The surface covered by this nanobody lay on a LacI/GalR-like sensor domain-containing transcriptional regulator from Actinomycetes. It consisted of a helical face bearing tryptophan, methionine and several alanines, bordered by loops and a short strand. All structures and binding effects described here came from computation, and none was measured.

Target sequence: MLIDPANDPPPGVPSVAAANWQGGMAATEHLVGLGHRRIAVIGGPGRTARDGGRVAGYRSAMAAAGLPVPSAYVRYGEISEAGARHRMGALLDLPEPPTAVFVCSDQMVPGVYRAVRGRGLRVPRDISVVGFDDLPQARWITPALTTVRQPLSEMAGAALRTLLRLMTGEVPEAIRTELSTRLMVRSSTAPPHHAPL

Starting nanobody: QVQLVESGGGLVQAGGSLRLSCAASGFTLSDYSTAWFRRAPGKEREFVAYIHGKTGATEYTDSVKGRFTISRDHAKNTVSLQMNSLRPEDTAVYYCAKYYRERRPSSFYWGQGTRVTVSA

Modelled complex:
Amino acid sequence: MLIDPANDPPPGVPSVAAANWQGGMAATEHLVGLGHRRIAVIGGPGRTARDGGRVAGYRSAMAAAGLPVPSAYVRYGEISEAGARHRMGALLDLPEPPTAVFVCSDQMVPGVYRAVRGRGLRVPRDISVVGFDDLPQARWITPALTTVRQPLSEMAGAALRTLLRLMTGEVPEAIRTELSTRLMVRSSTAPPHHAPL
Amino acid sequence: QVQLVESGGGLVQAGGSLRLSCAASGFTLSDYSTAWFRRAPGKEREFVAYIHGKTGATEYTDSVKGRFTISRDHAKNTVSLQMNSLRPEDTAVYYCAKYYRERRPSSFYWGQGTRVTVSA
Repeated sequence: MLIDPANDPPPGVPSVAAANWQGGMAATEHLVGLGHRRIAVIGGPGRTARDGGRVAGYRSAMAAAGLPVPSAYVRYGEISEAGARHRMGALLDLPEPPTAVFVCSDQMVPGVYRAVRGRGLRVPRDISVVGFDDLPQARWITPALTTVRQPLSEMAGAALRTLLRLMTGEVPEAIRTELSTRLMVRSSTAPPHHAPL
Repeated sequence: QVQLVESGGGLVQAGGSLRLSCAASGFTLSDYSTAWFRRAPGKEREFVAYIHGKTGATEYTDSVKGRFTISRDHAKNTVSLQMNSLRPEDTAVYYCAKYYRERRPSSFYWGQGTRVTVSA
């Protein structure tokens, strides 16, 4: 019996959706751990499983910390520099702007940085930023970007080993421990600029 | 040894309700977070609902908010998912998962899954 991972893979095959959710949790927990309380999220264009998972991870971390998520703090849109610049600008123009933002794709971070700079603010001093993907430019932009890295090659290897075991007639009873994301801490996050009263 | 056993799946007509149950053994629910994920035919697994181990705080994916409720019973060491106003797009295999936050990297332990089919 052949199993197609796109069409009902067996238990034990690593799940990218779980990694998206866990990565959104980890990014947000990092910001909470630094003392941020007003944390926003900029997601991609829609209600895809990937974008929904990353935003759900953010919401899960905020709920676990007892922190509110105003509707204005959750922004969806096109994965582009210009779109992200616009959404970050709207966040900065709020009566109570966030002190930190989780940007669900590194591709959007240059636009976020430009919006911050365009208002005379600095990352991380005034606004902390966490991305997702760990694209090569995360090391080169200024400041270097704290971002979530998926262990995709390790996940592919685990999926292959599971499929090979099934082909030899082994029957997995329950899914085992899956590999999860890793937060790559760089220079784009800091404690909030103002101490709580 | 850790085990997660889902039950309560089945065939239901649109607009109906089901209650999924996840019996946990080998760990205490208050010590670990648990979540429900689902996999629709031909799609990737997606997050459905979460409950935090220590605080009991809950969160849901947008498409199920107001329709699904995650809860737990510490005496029975079970996590449940009450699913109301079911739609055909809720058709999936539903998985209960234990979330290992304290390990680096963080990871999941999955149950076997229970199938839910929602007919038009």

In the starting model, the binder's Phe37, Phe47, Tyr50, Tyr99 and Phe108 gathered around the target's Trp21. CDR2 rested against the target helix carrying Ser60, Ala63 and Ala64, while CDR3 reached target Glu178 and Ser180. Each mutant was built on, and compared with, the incumbent, meaning the best design so far.

The first mutant carried Tyr50Gln on the binder, and predicted affinity decreased sharply relative to the incumbent. This CDR2 tyrosine had lain against target Trp21, Met25 and Ser60. Glutamine offered less flat, nonpolar surface, a possible reason for the loss, although the mutant could not be placed reliably on the target.

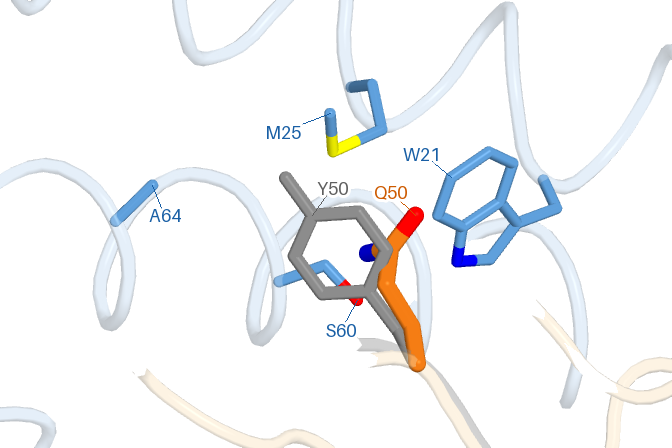
Tyr50Gln laid onto the incumbent's pose, with the old side chain gray, the new one orange, and target Trp21, Met25, Ser60 and Ala64 blue. Only one of the repeated predictions is pictured each time, with dashes for its possible hydrogen bonds; the description keeps to bonds found in a majority of the models.

The affinity of the His52Phe/Glu59Trp mutant was estimated to be far lower than the incumbent's. In CDR2, His52 had touched target Ala64, and Glu59 had touched target Arg59 and Ser60. The larger rings may have crowded the helix, but no dependable pose emerged, and neither change was tested alone.

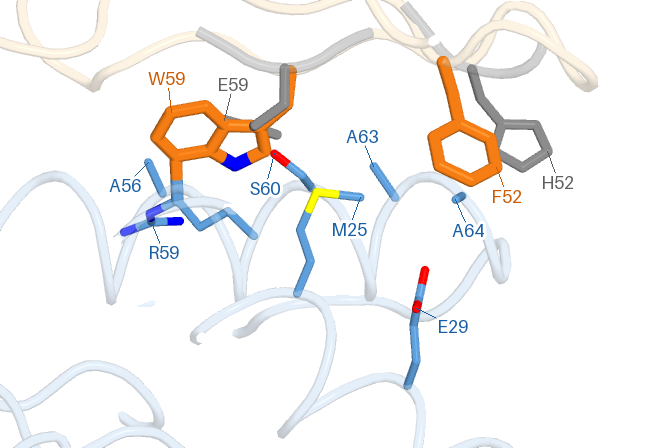
His52Phe/Glu59Trp near target Arg59, Ser60, Ala63 and Ala64.

With Tyr50Leu, modelled binding came out much weaker. The new contacts were uncertain, but since leucine is nonpolar, hydrophobicity alone apparently could not replace the ring beside target Trp21 and Met25.

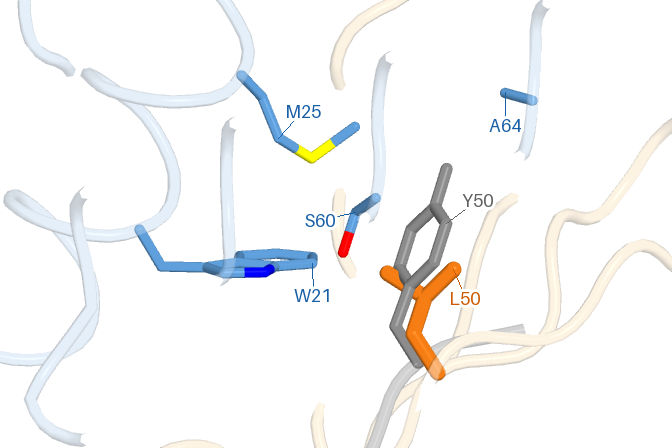
Tyr50Leu with target Trp21, Met25, Ser60 and Ala64.

Once Tyr50Arg was in the sequence, expected affinity was far lower. The model settled on no trustworthy arrangement. Arginine had ample reach, but its charge was plausibly costly to bury where tyrosine had met target Trp21 and Met25.

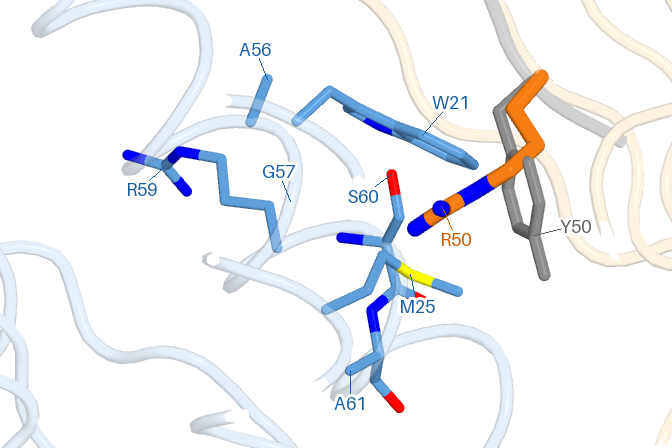
Tyr50Arg superimposed on the incumbent's pose, near target Trp21, Met25, Arg59 and Ser60.

Ala57Gly on the binder decreased predicted affinity. The CDR2 alanine had rested on target Ala63. Glycine removed its methyl group and may have loosened the loop, though the mutant's pose was too uncertain to confirm an explanation.

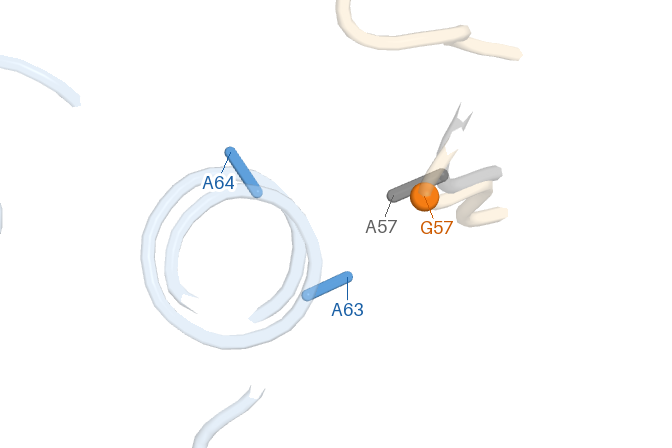
Ala57Gly beside target Ala63 and Ala64.

The Ala57Ile/Tyr99His mutant was estimated to have much lower affinity than the incumbent. Isoleucine added bulk where alanine had met target Ala63, while histidine shortened a CDR3 side chain that had spanned target Trp21, Gln22 and Met25. Either crowding or lost coverage could have been responsible, and no reliable complex was available to inspect.

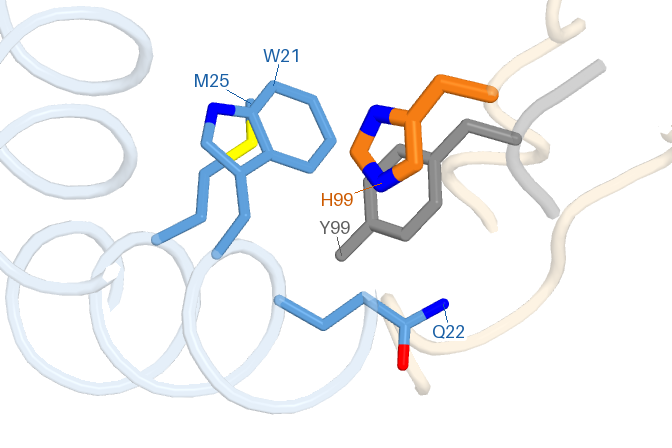
The Tyr99His change with target Trp21, Gln22 and Met25.

With Tyr50Glu/Glu59Arg, computed binding came out weaker. An acid replaced the ring next to target Trp21, and binder position 59 turned positive beside the target's own Arg59. Both looked chemically unfavorable, yet the loss was milder than for the preceding single changes at position 50. The unresolved pose left that unexplained.

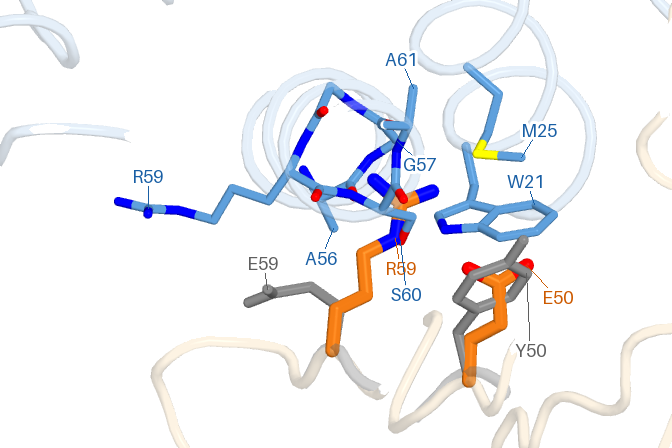
Tyr50Glu/Glu59Arg laid onto the incumbent's pose, with target Trp21, Met25, Arg59 and Ser60.

Once Tyr50His/Phe108Arg was introduced, predicted affinity fell steeply. Phe108 in CDR3 had covered target Ala18, Trp21 and Gln22 and shared a backbone hydrogen bond with target Glu178. A charge in that largely nonpolar setting may have been disruptive, but two neighbors of Trp21 changed together, and the mutant's placement was doubtful.

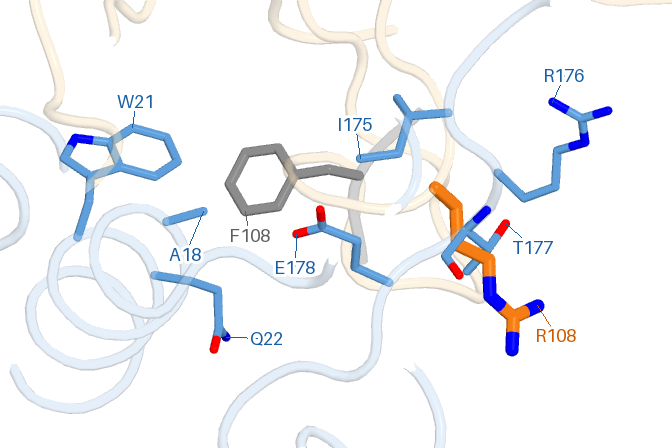
The Phe108Arg change overlaid on the incumbent's pose, near target Ala18, Trp21, Gln22 and Glu178.

The next mutant carried Tyr50Asn, and modelled affinity decreased greatly. No firm pose was obtained. Short, polar asparagine probably could not span target Trp21, Met25 and Ser60 as tyrosine had.

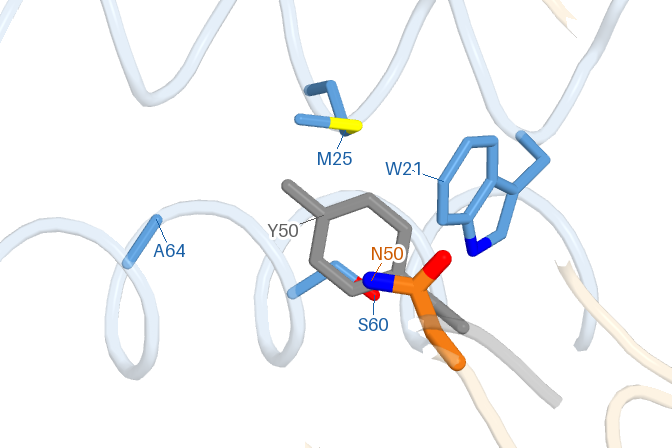
Tyr50Asn among target Trp21, Met25, Ser60 and Ala64.

Affinity for the Tyr50Ser mutant was estimated to lie far below the incumbent's. Its contacts could not be assigned, but serine kept a hydroxyl while giving up the ring, suggesting that a hydroxyl near the backbone was no substitute for packing against target Trp21.

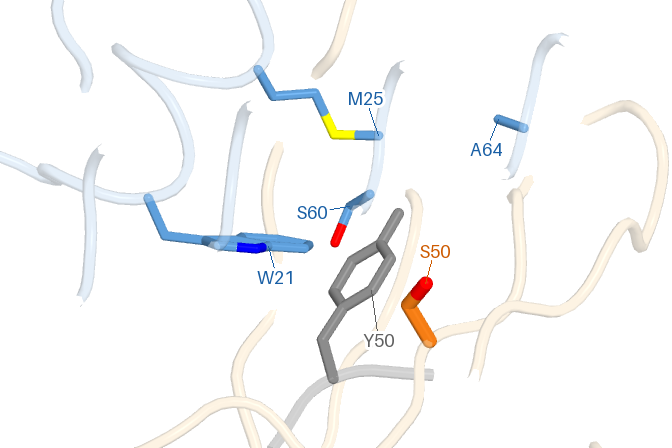
Tyr50Ser with target Trp21, Met25, Ser60 and Ala64.

With Pro105Ile, predicted binding came out much stronger, and this mutant replaced the starting design as incumbent. The CDR3 proline had only grazed target Ser180, and isoleucine merely brushed Ser180, Thr181 and Arg182. The larger differences lay elsewhere. Binder Arg104 gained a backbone-to-backbone hydrogen bond with target Leu183 and contact with Val185, while binder Tyr99 traded contact with target Gln22 for a hydrogen bond to Glu29. Binder Lys65 no longer sat near the like-charged target Arg59, and binder Ser106 lost its backbone hydrogen bond to target Ser180. Proline restricts the backbone and lacks an amide hydrogen, so removing it plausibly let CDR3 pair with the target's strand.

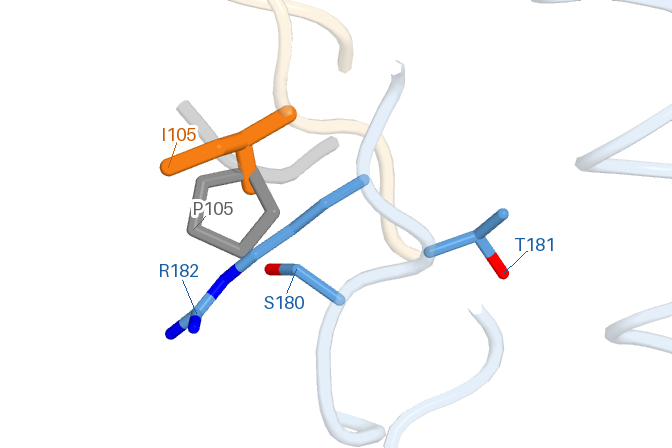
Pro105Ile alongside target Ser180, Thr181 and Arg182.

Once Glu59Thr/Arg104Asp was added, expected affinity was higher, and both changes were carried forward. Binder Glu59 had leaned on target Arg59 and Ser60, whereas threonine kept only Ser60 and hydrogen-bonded to it, a natural pairing of small hydroxyl side chains. Binder Asp104 preserved the backbone bond to target Leu183 and rested against that residue instead of Val185. The gain could not be assigned to either change alone.

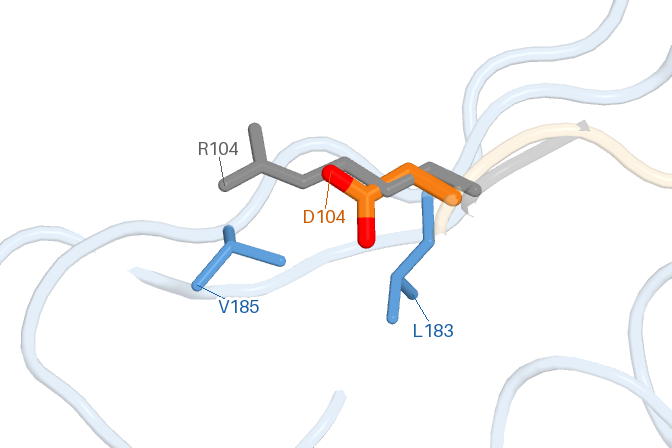
The Arg104Asp change beside target Leu183 and Val185.

Phe108Met on the binder increased computed affinity, giving a new incumbent. Phenylalanine had contacted target Ala18, Trp21 and Gln22, and methionine retained the latter two. Binder Ala35 now reached target Trp21, while binder Ser106 stopped packing against Gln22. A flexible nonpolar chain may have let the binder settle more snugly around the tryptophan.

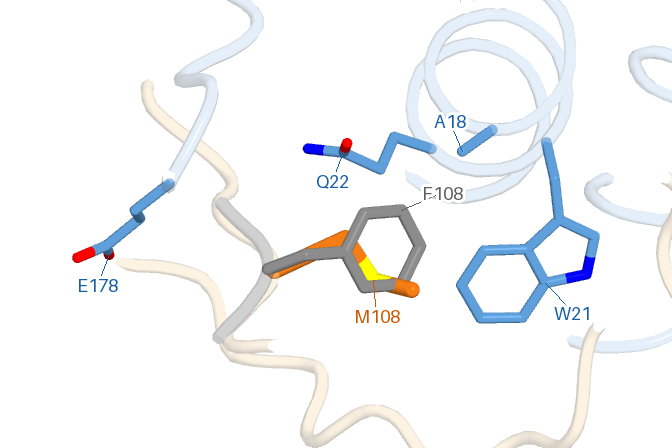
Phe108Met with target Ala18, Trp21, Gln22 and Glu178.

The Tyr50His/Asp104Val mutant's affinity was estimated to be close to that of the incumbent, which was retained. Histidine held on to target Trp21 and Ser60 but gave up Met25 and Ala64, and binder Ala35 lost touch with Trp21. Valine kept the backbone bond to target Leu183 and added packing against Arg182 and Leu183. Gains along the strand may have offset losses on the helices, or the smaller ring may have sufficed in this background.

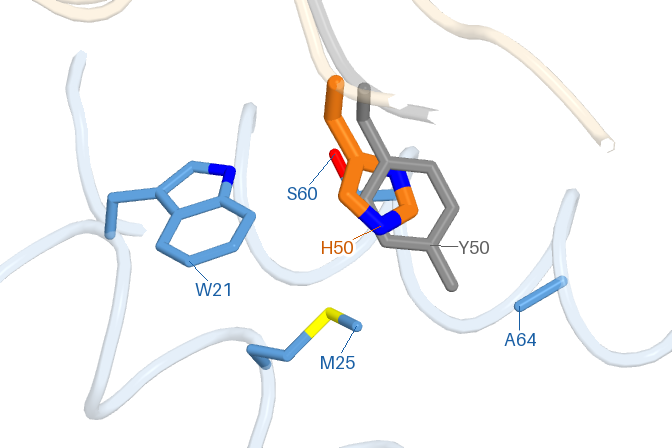
The Tyr50His change with target Trp21, Met25, Ser60 and Ala64.

With Tyr99Lys, modelled binding came out weaker than for the incumbent. Tyrosine had lain against target Trp21, Met25 and Glu29 and hydrogen-bonded to the glutamate. Lysine still touched Trp21 and Met25 and formed a salt bridge with Glu29. That charge pair apparently did not repay the loss of a broad, rigid ring.

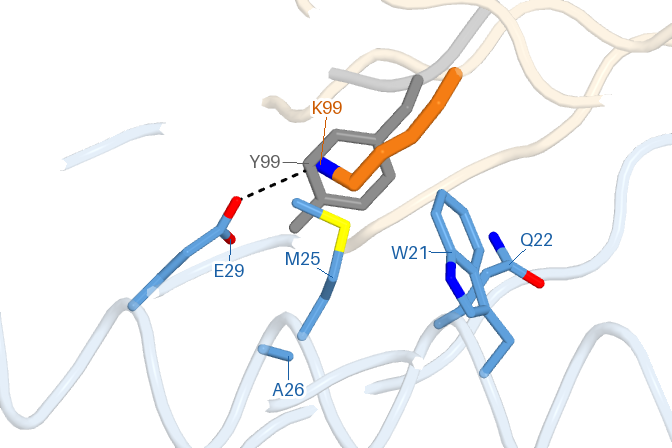
Tyr99Lys near target Trp21, Met25 and Glu29.

The best design overall was Glu59Thr/Arg104Asp/Pro105Ile/Phe108Met, which had a confidently modelled interface and was predicted to bind far more strongly than the start.

Final nanobody: QVQLVESGGGLVQAGGSLRLSCAASGFTLSDYSTAWFRRAPGKEREFVAYIHGKTGATTYTDSVKGRFTISRDHAKNTVSLQMNSLRPEDTAVYYCAKYYRERDISSMYWGQGTRVTVSA

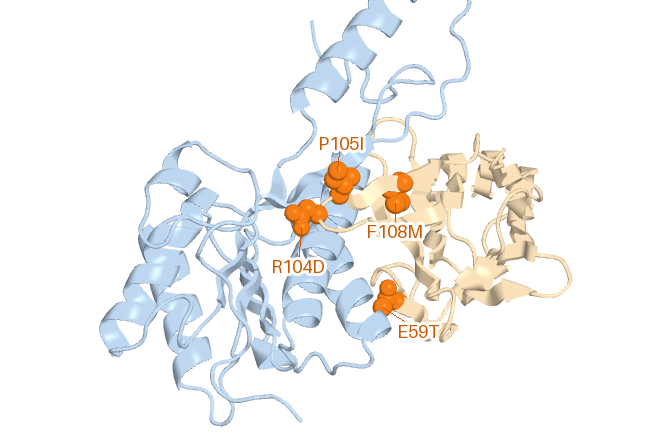
The final complex, with the target pale blue, the binder pale orange and the side chains that differ from the start as orange spheres.

Taken together, the predictions favored a nonpolar enclosure for target Trp21, built from binder Ala35, Phe37, Phe47, tyrosines at 50 and 99, and methionine in preference to phenylalanine at 108. Along the target's strand they favored isoleucine over proline at binder position 105, with a backbone bond from position 104 to target Leu183 that arginine, aspartate and valine all supported. Small binder residues suited the helix under CDR2: alanine at 57 and threonine at 59, the latter tested only with Asp104. The changes to avoid were nonaromatic residues at 50, glycine at 57 and lysine at 99. Evidence from paired changes alone also argued against extra bulk in CDR2 and arginine at 108.